Designing a minibinder against a DUF3558 domain protein

The target, a DUF3558 domain-containing protein from Actinomycetota: MAGKRRIGAVLLALAACSSPGVPPSPWPADAVRDLLESDPAARTALLGTTGGPVYCGVDVLGGSADGRYAYVWADCGTFVRRDGVVEPGTGVSAPVRIDTTERTVELPGDGAAYAVGVRRLFPPELVDRLFQQDVTVDRTQAELLDRAVADLGGG

The starting binder, 63 residues long: SEITIKFVDAPKYKILMNLGGVDISVELERVSEDSDEYDVTVLTSNDADVTVTVEDGELTIEV

A model of the two together, with the target as the first chain:
Amino acid sequence: MAGKRRIGAVLLALAACSSPGVPPSPWPADAVRDLLESDPAARTALLGTTGGPVYCGVDVLGGSADGRYAYVWADCGTFVRRDGVVEPGTGVSAPVRIDTTERTVELPGDGAAYAVGVRRLFPPELVDRLFQQDVTVDRTQAELLDRAVADLGGG
Amino acid sequence: SEITIKFVDAPKYKILMNLGGVDISVELERVSEDSDEYDVTVLTSNDADVTVTVEDGELTIEV
């Protein structure tokens, strides 16, 4: 129910899917962010913890042709208030596939497993972009800290 | 190839990427609760020399 407009949003989504290389994501960045910040399994997959508030910055890369998957670059972190100060906890930056039907999240593997994981999770067109580092990690943990300070108070 | 990431001195931080043709994961973990020092774990797709520097809330990775 989170603020979706029934008719207008559907029409805009259809108009936006004209790019020939990568289909549009079935979810906007805000919807992906909301899932990553609220879902315990997603938070565990990304950060290894369910503790504390989670804040994420999401850069939408595209979607699958059948409308099932959203592909993003996610920058997430946990934050805690200690002695009147909001401090960072665990942070992560990675490409992420979201299964919008099952509401699950997967990342590629570490180190040498990264390329195998990226090829398994992402369509070939996005694989090329990810291997060329054509996606910019321009969201910073500082922006997430600012949001956490606003929400949790004290700084 | 080089990237700098502002991780704001998080006690634990991880990034997964391809940089300069090398698949890299970098994981930072503060040595102890009150330390300014970090344990750095780097996993790569090959035997590439990777330099990782952590200073002033910034992580720099160079291949």
């Amino acid at each position: 129910m989170a603020g979706k407009r029934r008719i207008g949003a559907v029409l805009l989504a259809l108009a936006a899917c004209s790019s020939p290389g990568v289909p549009p994501s079935p979810w906007p960045a805000d919807a992906v962010r909301d899932l990553l910040e609220s879902d315990p399994a997603a938070r565990t997959a990304l950060l290894g913890t369910t503790g504390g508030p989670v804040y994420c910055g999401v850069d939408v890369l595209g979607g699958s042709a059948d409308g099932r998957y959203a592909y993003v670059w996610a920058d997430c972190g946990t934050f805690v208030r200690r002695d009147g100060v909001v401090e960072p906890g665990t942070g992560v930056s990675a490409p992420v596939r979201i299964d919008t039907t099952e509401r699950t999240v997967e990342l590629p593997g570490d180190g040498a497993a990264y390329a195998v994981g990226v090829r398994r999770l992402f369509p070939p067109e996005l694989v090329d972009r990810l291997f060329q580092q054509d996606v910019t990690v321009d969201r910073t943990q500082a922006e997430l800290l600012d949001r956490a300070v606003a929400d949790l108070g004290g700084g | 190839s080089e990237i700098t990431i502002k991780f704001v001195d998080a006690p634990k931080y991880k990034i997964l990427m391809n940089l300069g043709g090398v698949d890299i994961s970098v994981e930072l973990e503060r040595v102890s609760e009150d330390s300014d020092e970090y344990d750095v774990t780097v996993l790569t797709s090959n035997d590439a020399d990777v330099t990782v520097t952590v200073e002033d809330g910034e992580l720099t990775i160079e291949v």

The site centered on the target strand from Gly91 to Ser93, which paired with the binder's second strand. To one side, the binder's first strand and following loop met target Pro88 and Thr140 to Ala142. To the other, its second and third strands reached target Asp110, Tyr114 and Ala115. All structures and binding outcomes here are predictions, with no experimental measurements behind them.

1. Leucine in place of Met17, in the binder's second strand, scored about level with the start and was not kept. Both side chains only grazed target Trp73 and Tyr114, so exchanging similar hydrophobic residues probably mattered little.

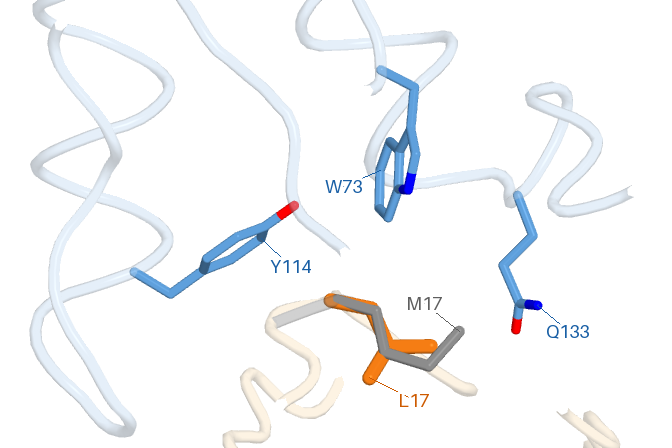
Leucine (orange) in place of binder Met17 (gray), with target Trp73, Tyr114 and Gln133 (blue). In every panel, a dashed line is a polar contact in that particular model; the text follows the consensus of the predictions, so the two can differ.

2. Valine in place of Lys12, together with tryptophan in place of Ser45, was predicted to bind far worse. Valine preserved the second strand's contact with target Thr90 and backbone hydrogen bond to Gly91. The loop tryptophan leaned on target Ala112, which serine had only brushed, while binder Ser25 lost its hydrogen bond to target Gly111. Either change could have been responsible.

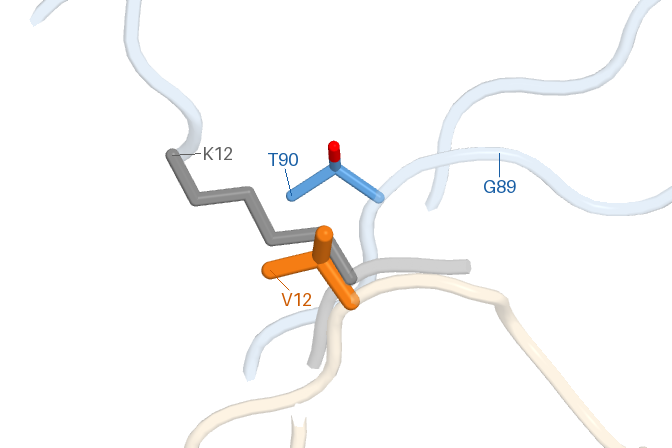
Valine in place of binder Lys12, with target Gly89 and Thr90.

3. Tyrosine in place of Lys12 and phenylalanine in place of Met17 brought a large predicted loss. The binder could not be placed reliably, leaving no new contacts to interpret. Both trials that removed Lys12 fared badly, but neither isolated it.

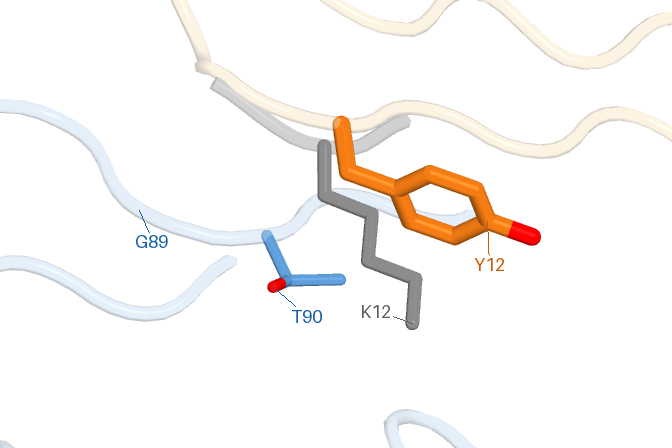
Tyrosine in place of binder Lys12, with target Gly89 and Thr90.

4. Histidine in place of Asp9 was computed to be unfavorable. Either loop residue hardly reached target Pro88, and binder Asn18 actually gained contact with target Tyr114, so the contacts did not explain the result.

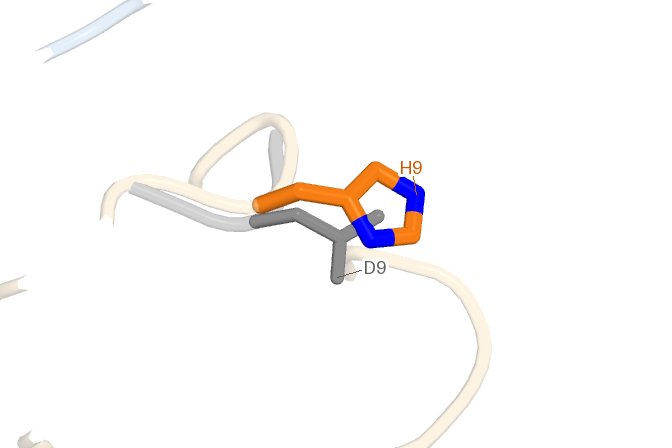
Histidine in place of binder Asp9, with no target residue near enough to draw.

5. Asparagine in place of Lys6 was predicted to bind better and gave the new working design. This first-strand position kept its backbone hydrogen bond to target Gln141 but gave up contact with Thr140. Elsewhere, binder Lys12 gained a backbone bond to target Gly89, and binder Met17 met target Trp73. The shorter, neutral side chain may have let the strands settle closer.

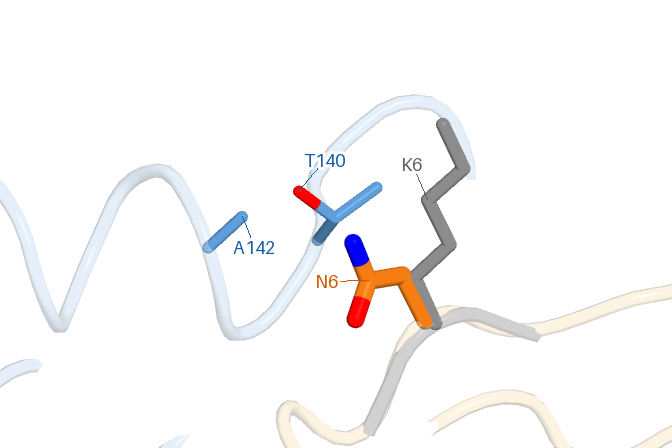
Asparagine in place of binder Lys6, with target Thr140 and Ala142.

6. Phenylalanine in place of Tyr13 and threonine in place of Ile15, both in the second strand, scored above the working design and were carried forward. The ring still covered target Gly91, Val92 and Gln141 without its hydroxyl. Threonine retained isoleucine's contact with target Ser93 and added a hydrogen bond to its backbone. That bond plausibly helped, though the credit could not be divided.

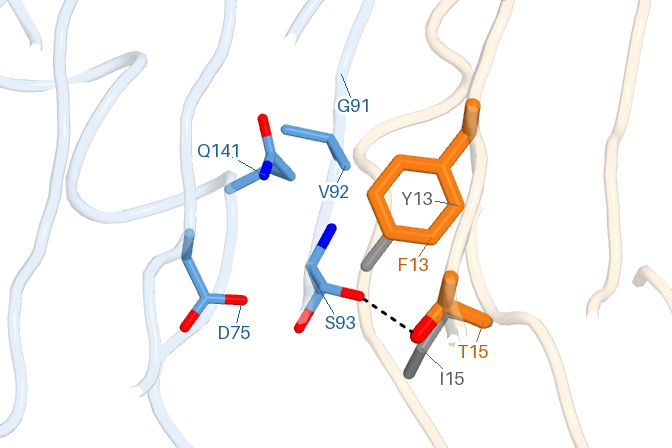
Phenylalanine and threonine in place of binder Tyr13 and Ile15, with target Gly91, Val92, Ser93 and Gln141.

7. Threonine in place of Phe7 produced a predicted gain and joined the working design. Neither loop residue did more than brush target Gln141. However, binder Thr4 gained hydrogen bonds through its backbone to target Asp138 and Arg139, and binder Ile5 came to rest against that arginine. The benefit seemed indirect, arising from a better seated first strand.

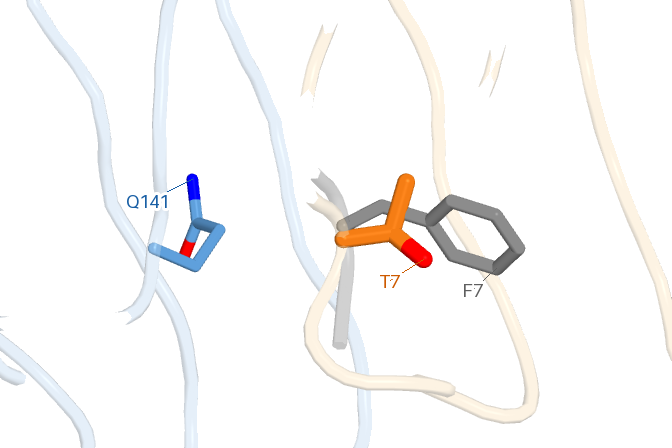
Threonine in place of binder Phe7, with target Gln141.

8. Aspartate in place of Glu33 left predicted binding essentially unchanged and was not adopted. The shorter loop side chain lost the salt bridge to target Arg82, suggesting that this pairing contributed little.

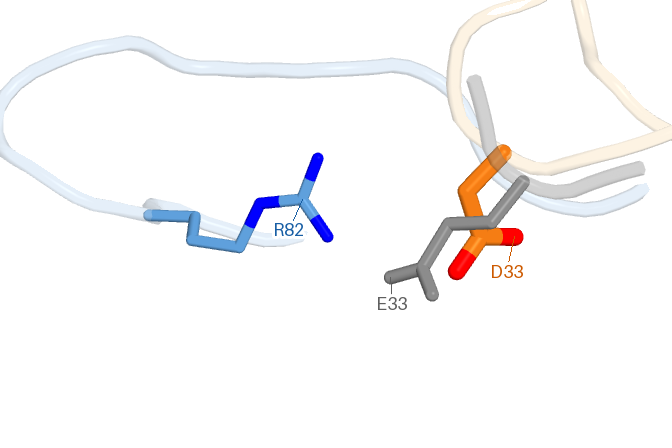
Aspartate in place of binder Glu33, with target Arg82.

9. Isoleucine in place of Thr4 scored on a par with the working design, which stayed as it was. The side-chain hydrogen bond to target Asp138 disappeared, but the backbone bonds to Asp138 and Arg139 survived. The main chain apparently did the useful work here.

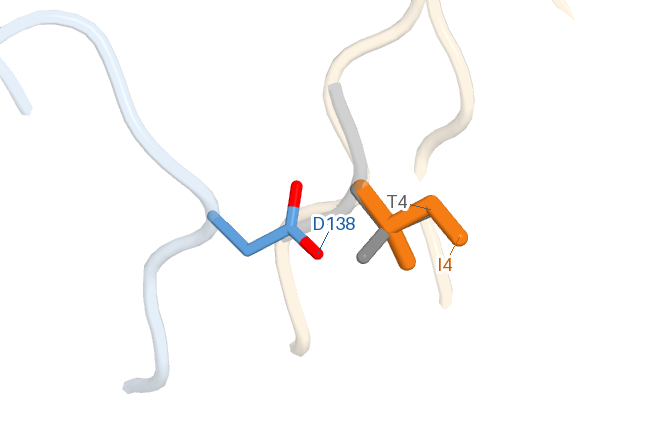
Isoleucine in place of binder Thr4, with target Asp138.

10. Leucine in place of Asp23, in the third strand, was expected to hurt binding. It lay against target Tyr114 and Ala115, as aspartate had, and also reached Val118. Yet binder Ile3 lost target Thr136 and Val137, and binder Thr4 lost its backbone bond to target Asp138. Extra hydrophobic contact on one flank may have come at the other's expense.

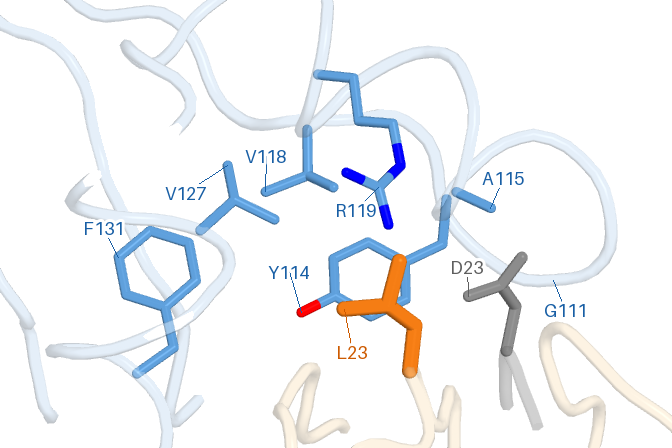
Leucine in place of binder Asp23, with target Tyr114, Ala115 and Val118.

11. Asparagine in place of Leu16 scored far below the working design. Leucine had nestled among target Ala94, Leu107, Pro108, Asp110 and Tyr114 while pairing its backbone with Ser93. Asparagine still touched Tyr114 and hydrogen-bonded to target Asp110 and Gly111, but lost the remaining packing and the pairing. Polar bonds seemed a poor substitute for filling this largely hydrophobic pocket.

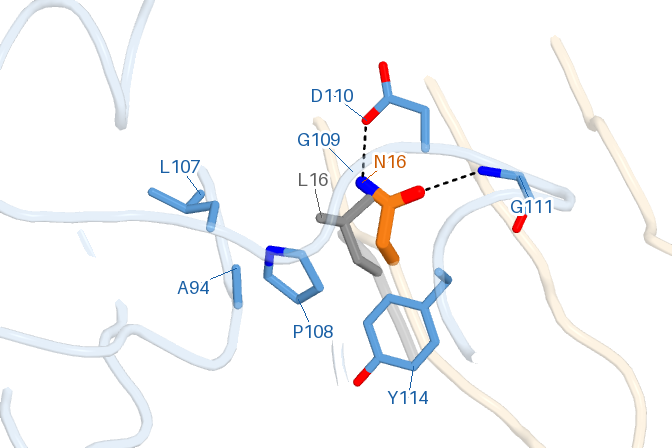
Asparagine in place of binder Leu16, with target Ala94, Leu107, Pro108, Asp110 and Tyr114.

12. With asparagine in place of Thr15, the design was predicted to bind far worse. The hydrogen bond and close contact with target Ser93 were lost, and the binder's first strand loosened. Threonine and the earlier isoleucine are both beta-branched and favor strands, so shape probably mattered more than polarity alone.

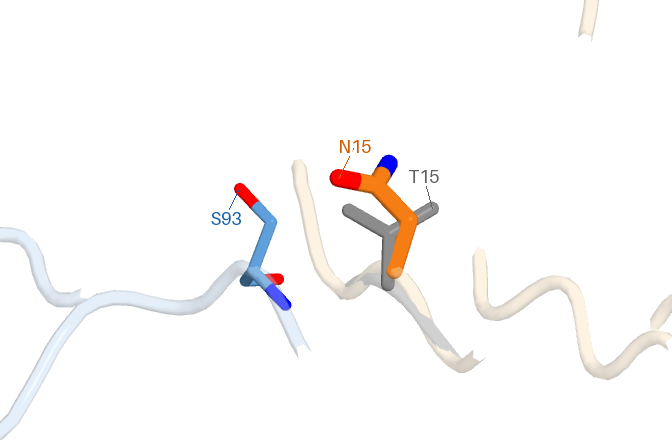
Asparagine in place of binder Thr15, with target Ser93.

13. Tyrosine in place of Asn6, combined with arginine in place of Pro11, was computed to be unfavorable. Backbone pairing at position 6 moved from target Arg139 and Gln141 to Asp138, and binder Thr4 shifted toward target Thr136, suggesting a slipped strand register. In the loop, arginine exchanged proline's packing against target Pro88 for backbone bonds to Pro88 and Gly89. Neither change was tested alone.

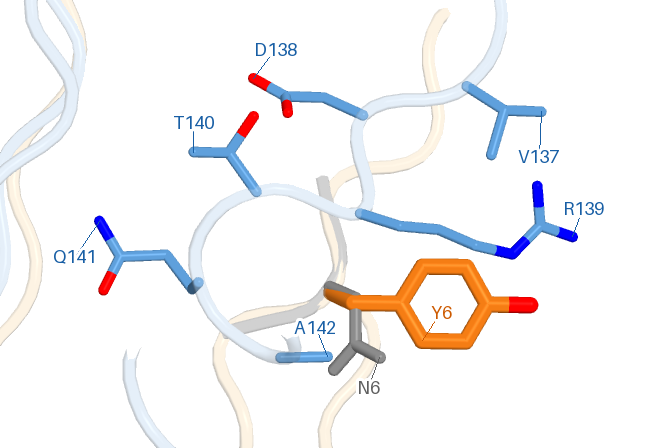
Tyrosine in place of binder Asn6, with target Val137 through Ala142.

14. Arginine in place of Phe13 gave a large predicted loss. No dependable bound arrangement emerged. Tyrosine and phenylalanine had both lain over target Gly91, Val92 and Gln141, and the surface left open by a glycine probably suited a flat ring better than a flexible, charged chain.

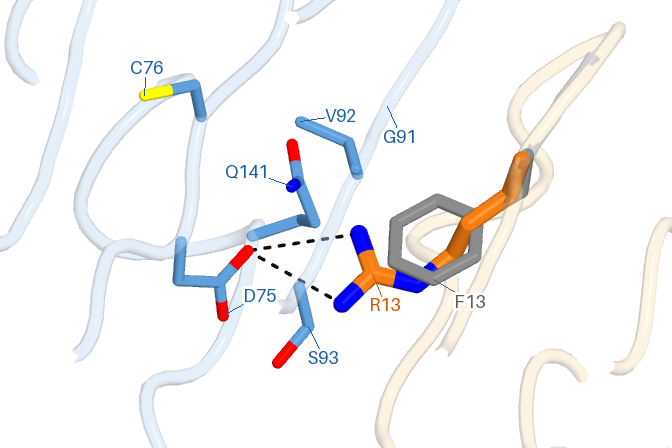
Arginine in place of binder Phe13, with target Gly91, Val92, Ser93 and Gln141.

15. Asparagine in place of Leu19, in the second strand, scored below the working design. It hydrogen-bonded to target Gln133, which leucine had scarcely reached, but binder Leu16 lost contact with target Leu107. The new bond may not have repaid that disturbance of the pocket.

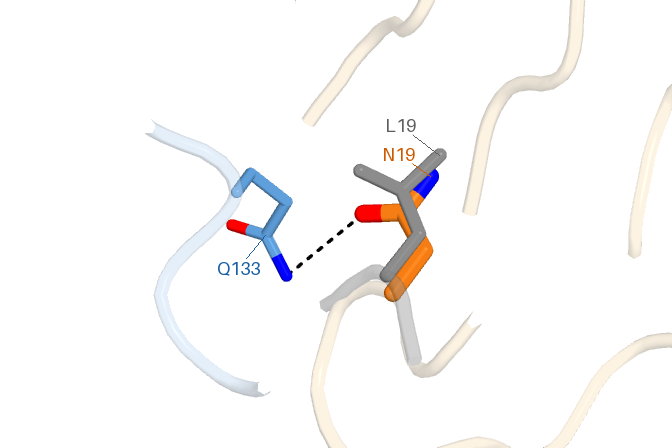
Asparagine in place of binder Leu19, with target Gln133.

16. Phenylalanine in place of Val8 was expected to hurt binding greatly. Valine had tucked among target Pro88, Gln141, Ala142 and Leu145. Phenylalanine found no lasting contact, and its binder loop neighbor Ala10 also left target Pro88. The ring was probably too big for the recess.

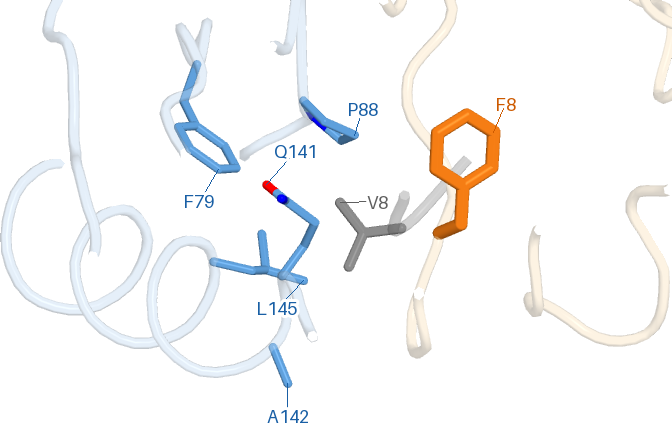
Phenylalanine in place of binder Val8, with target Pro88, Gln141, Ala142 and Leu145.

17. Isoleucine in place of Asp23 was computed to be strongly unfavorable. Contact with target Tyr114 and Ala115 persisted, but binder Ile3, Lys12 and Leu16 lost interactions with target Thr136, Gly89 and Leu107, respectively. As with leucine, a hydrophobic residue here appeared to unsettle distant parts of the interface.

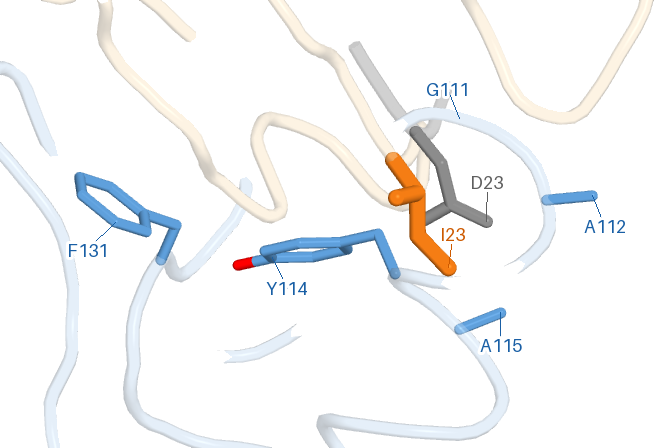
Isoleucine in place of binder Asp23, with target Gly111, Tyr114 and Ala115.

18. Valine in place of Ala10, with glutamate in place of Leu43, was predicted to bind far worse. Valine extended the loop's contact from target Pro88 to Gly89 and Thr90. In the fourth strand, glutamate put a negative charge beside target Asp110, which leucine had only skimmed. Repulsion was a plausible cause, although crowding by valine could not be excluded.

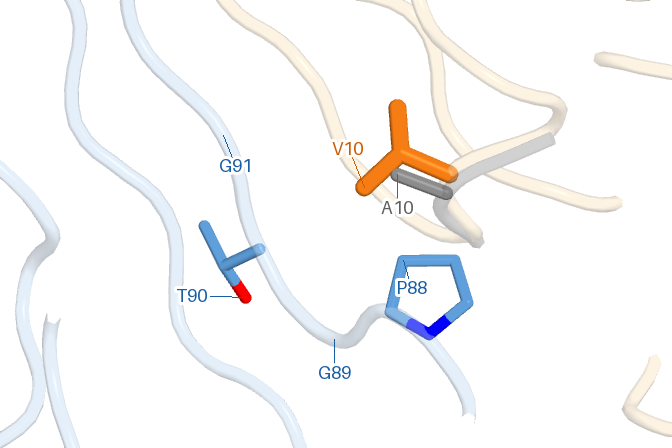
Valine in place of binder Ala10, with target Pro88 through Gly91.

The best design overall came from trial 7 and was predicted to bind far better than the start, with a confidently modelled interface. It carried asparagine in place of Lys6, threonine in place of Phe7, phenylalanine in place of Tyr13 and threonine in place of Ile15.

Its sequence: SEITINTVDAPKFKTLMNLGGVDISVELERVSEDSDEYDVTVLTSNDADVTVTVEDGELTIEV

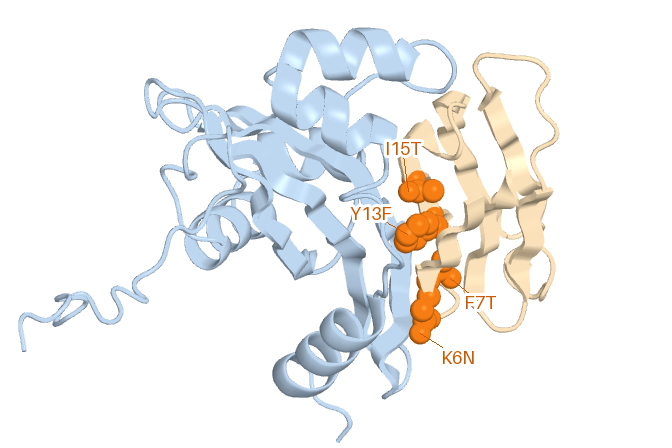
The final complex, with the target pale blue, the binder pale orange and side chains that differ from the start as orange spheres.

Against this target, the predictions favored backbone pairing along two stretches: binder residues 4 to 6 with target Asp138 to Gln141, and binder residues 12 to 16 with target Gly89 to Ser93. On the binder, they favored a compact hydrophobic side chain at 8, an aromatic ring at 13, a beta-branched residue such as threonine at 15, and leucine at 16 for the pocket beside target Tyr114. Asparagine at 6, threonine at 7 and aspartate at 23 were also preferred, apparently for how they seated the rest of the interface. The predictions argued against bulk at 8, arginine at 13, asparagine at 15, 16 or 19, hydrophobic replacements at 23 and, less certainly, removing Lys12 or adding a negative charge near target Asp110.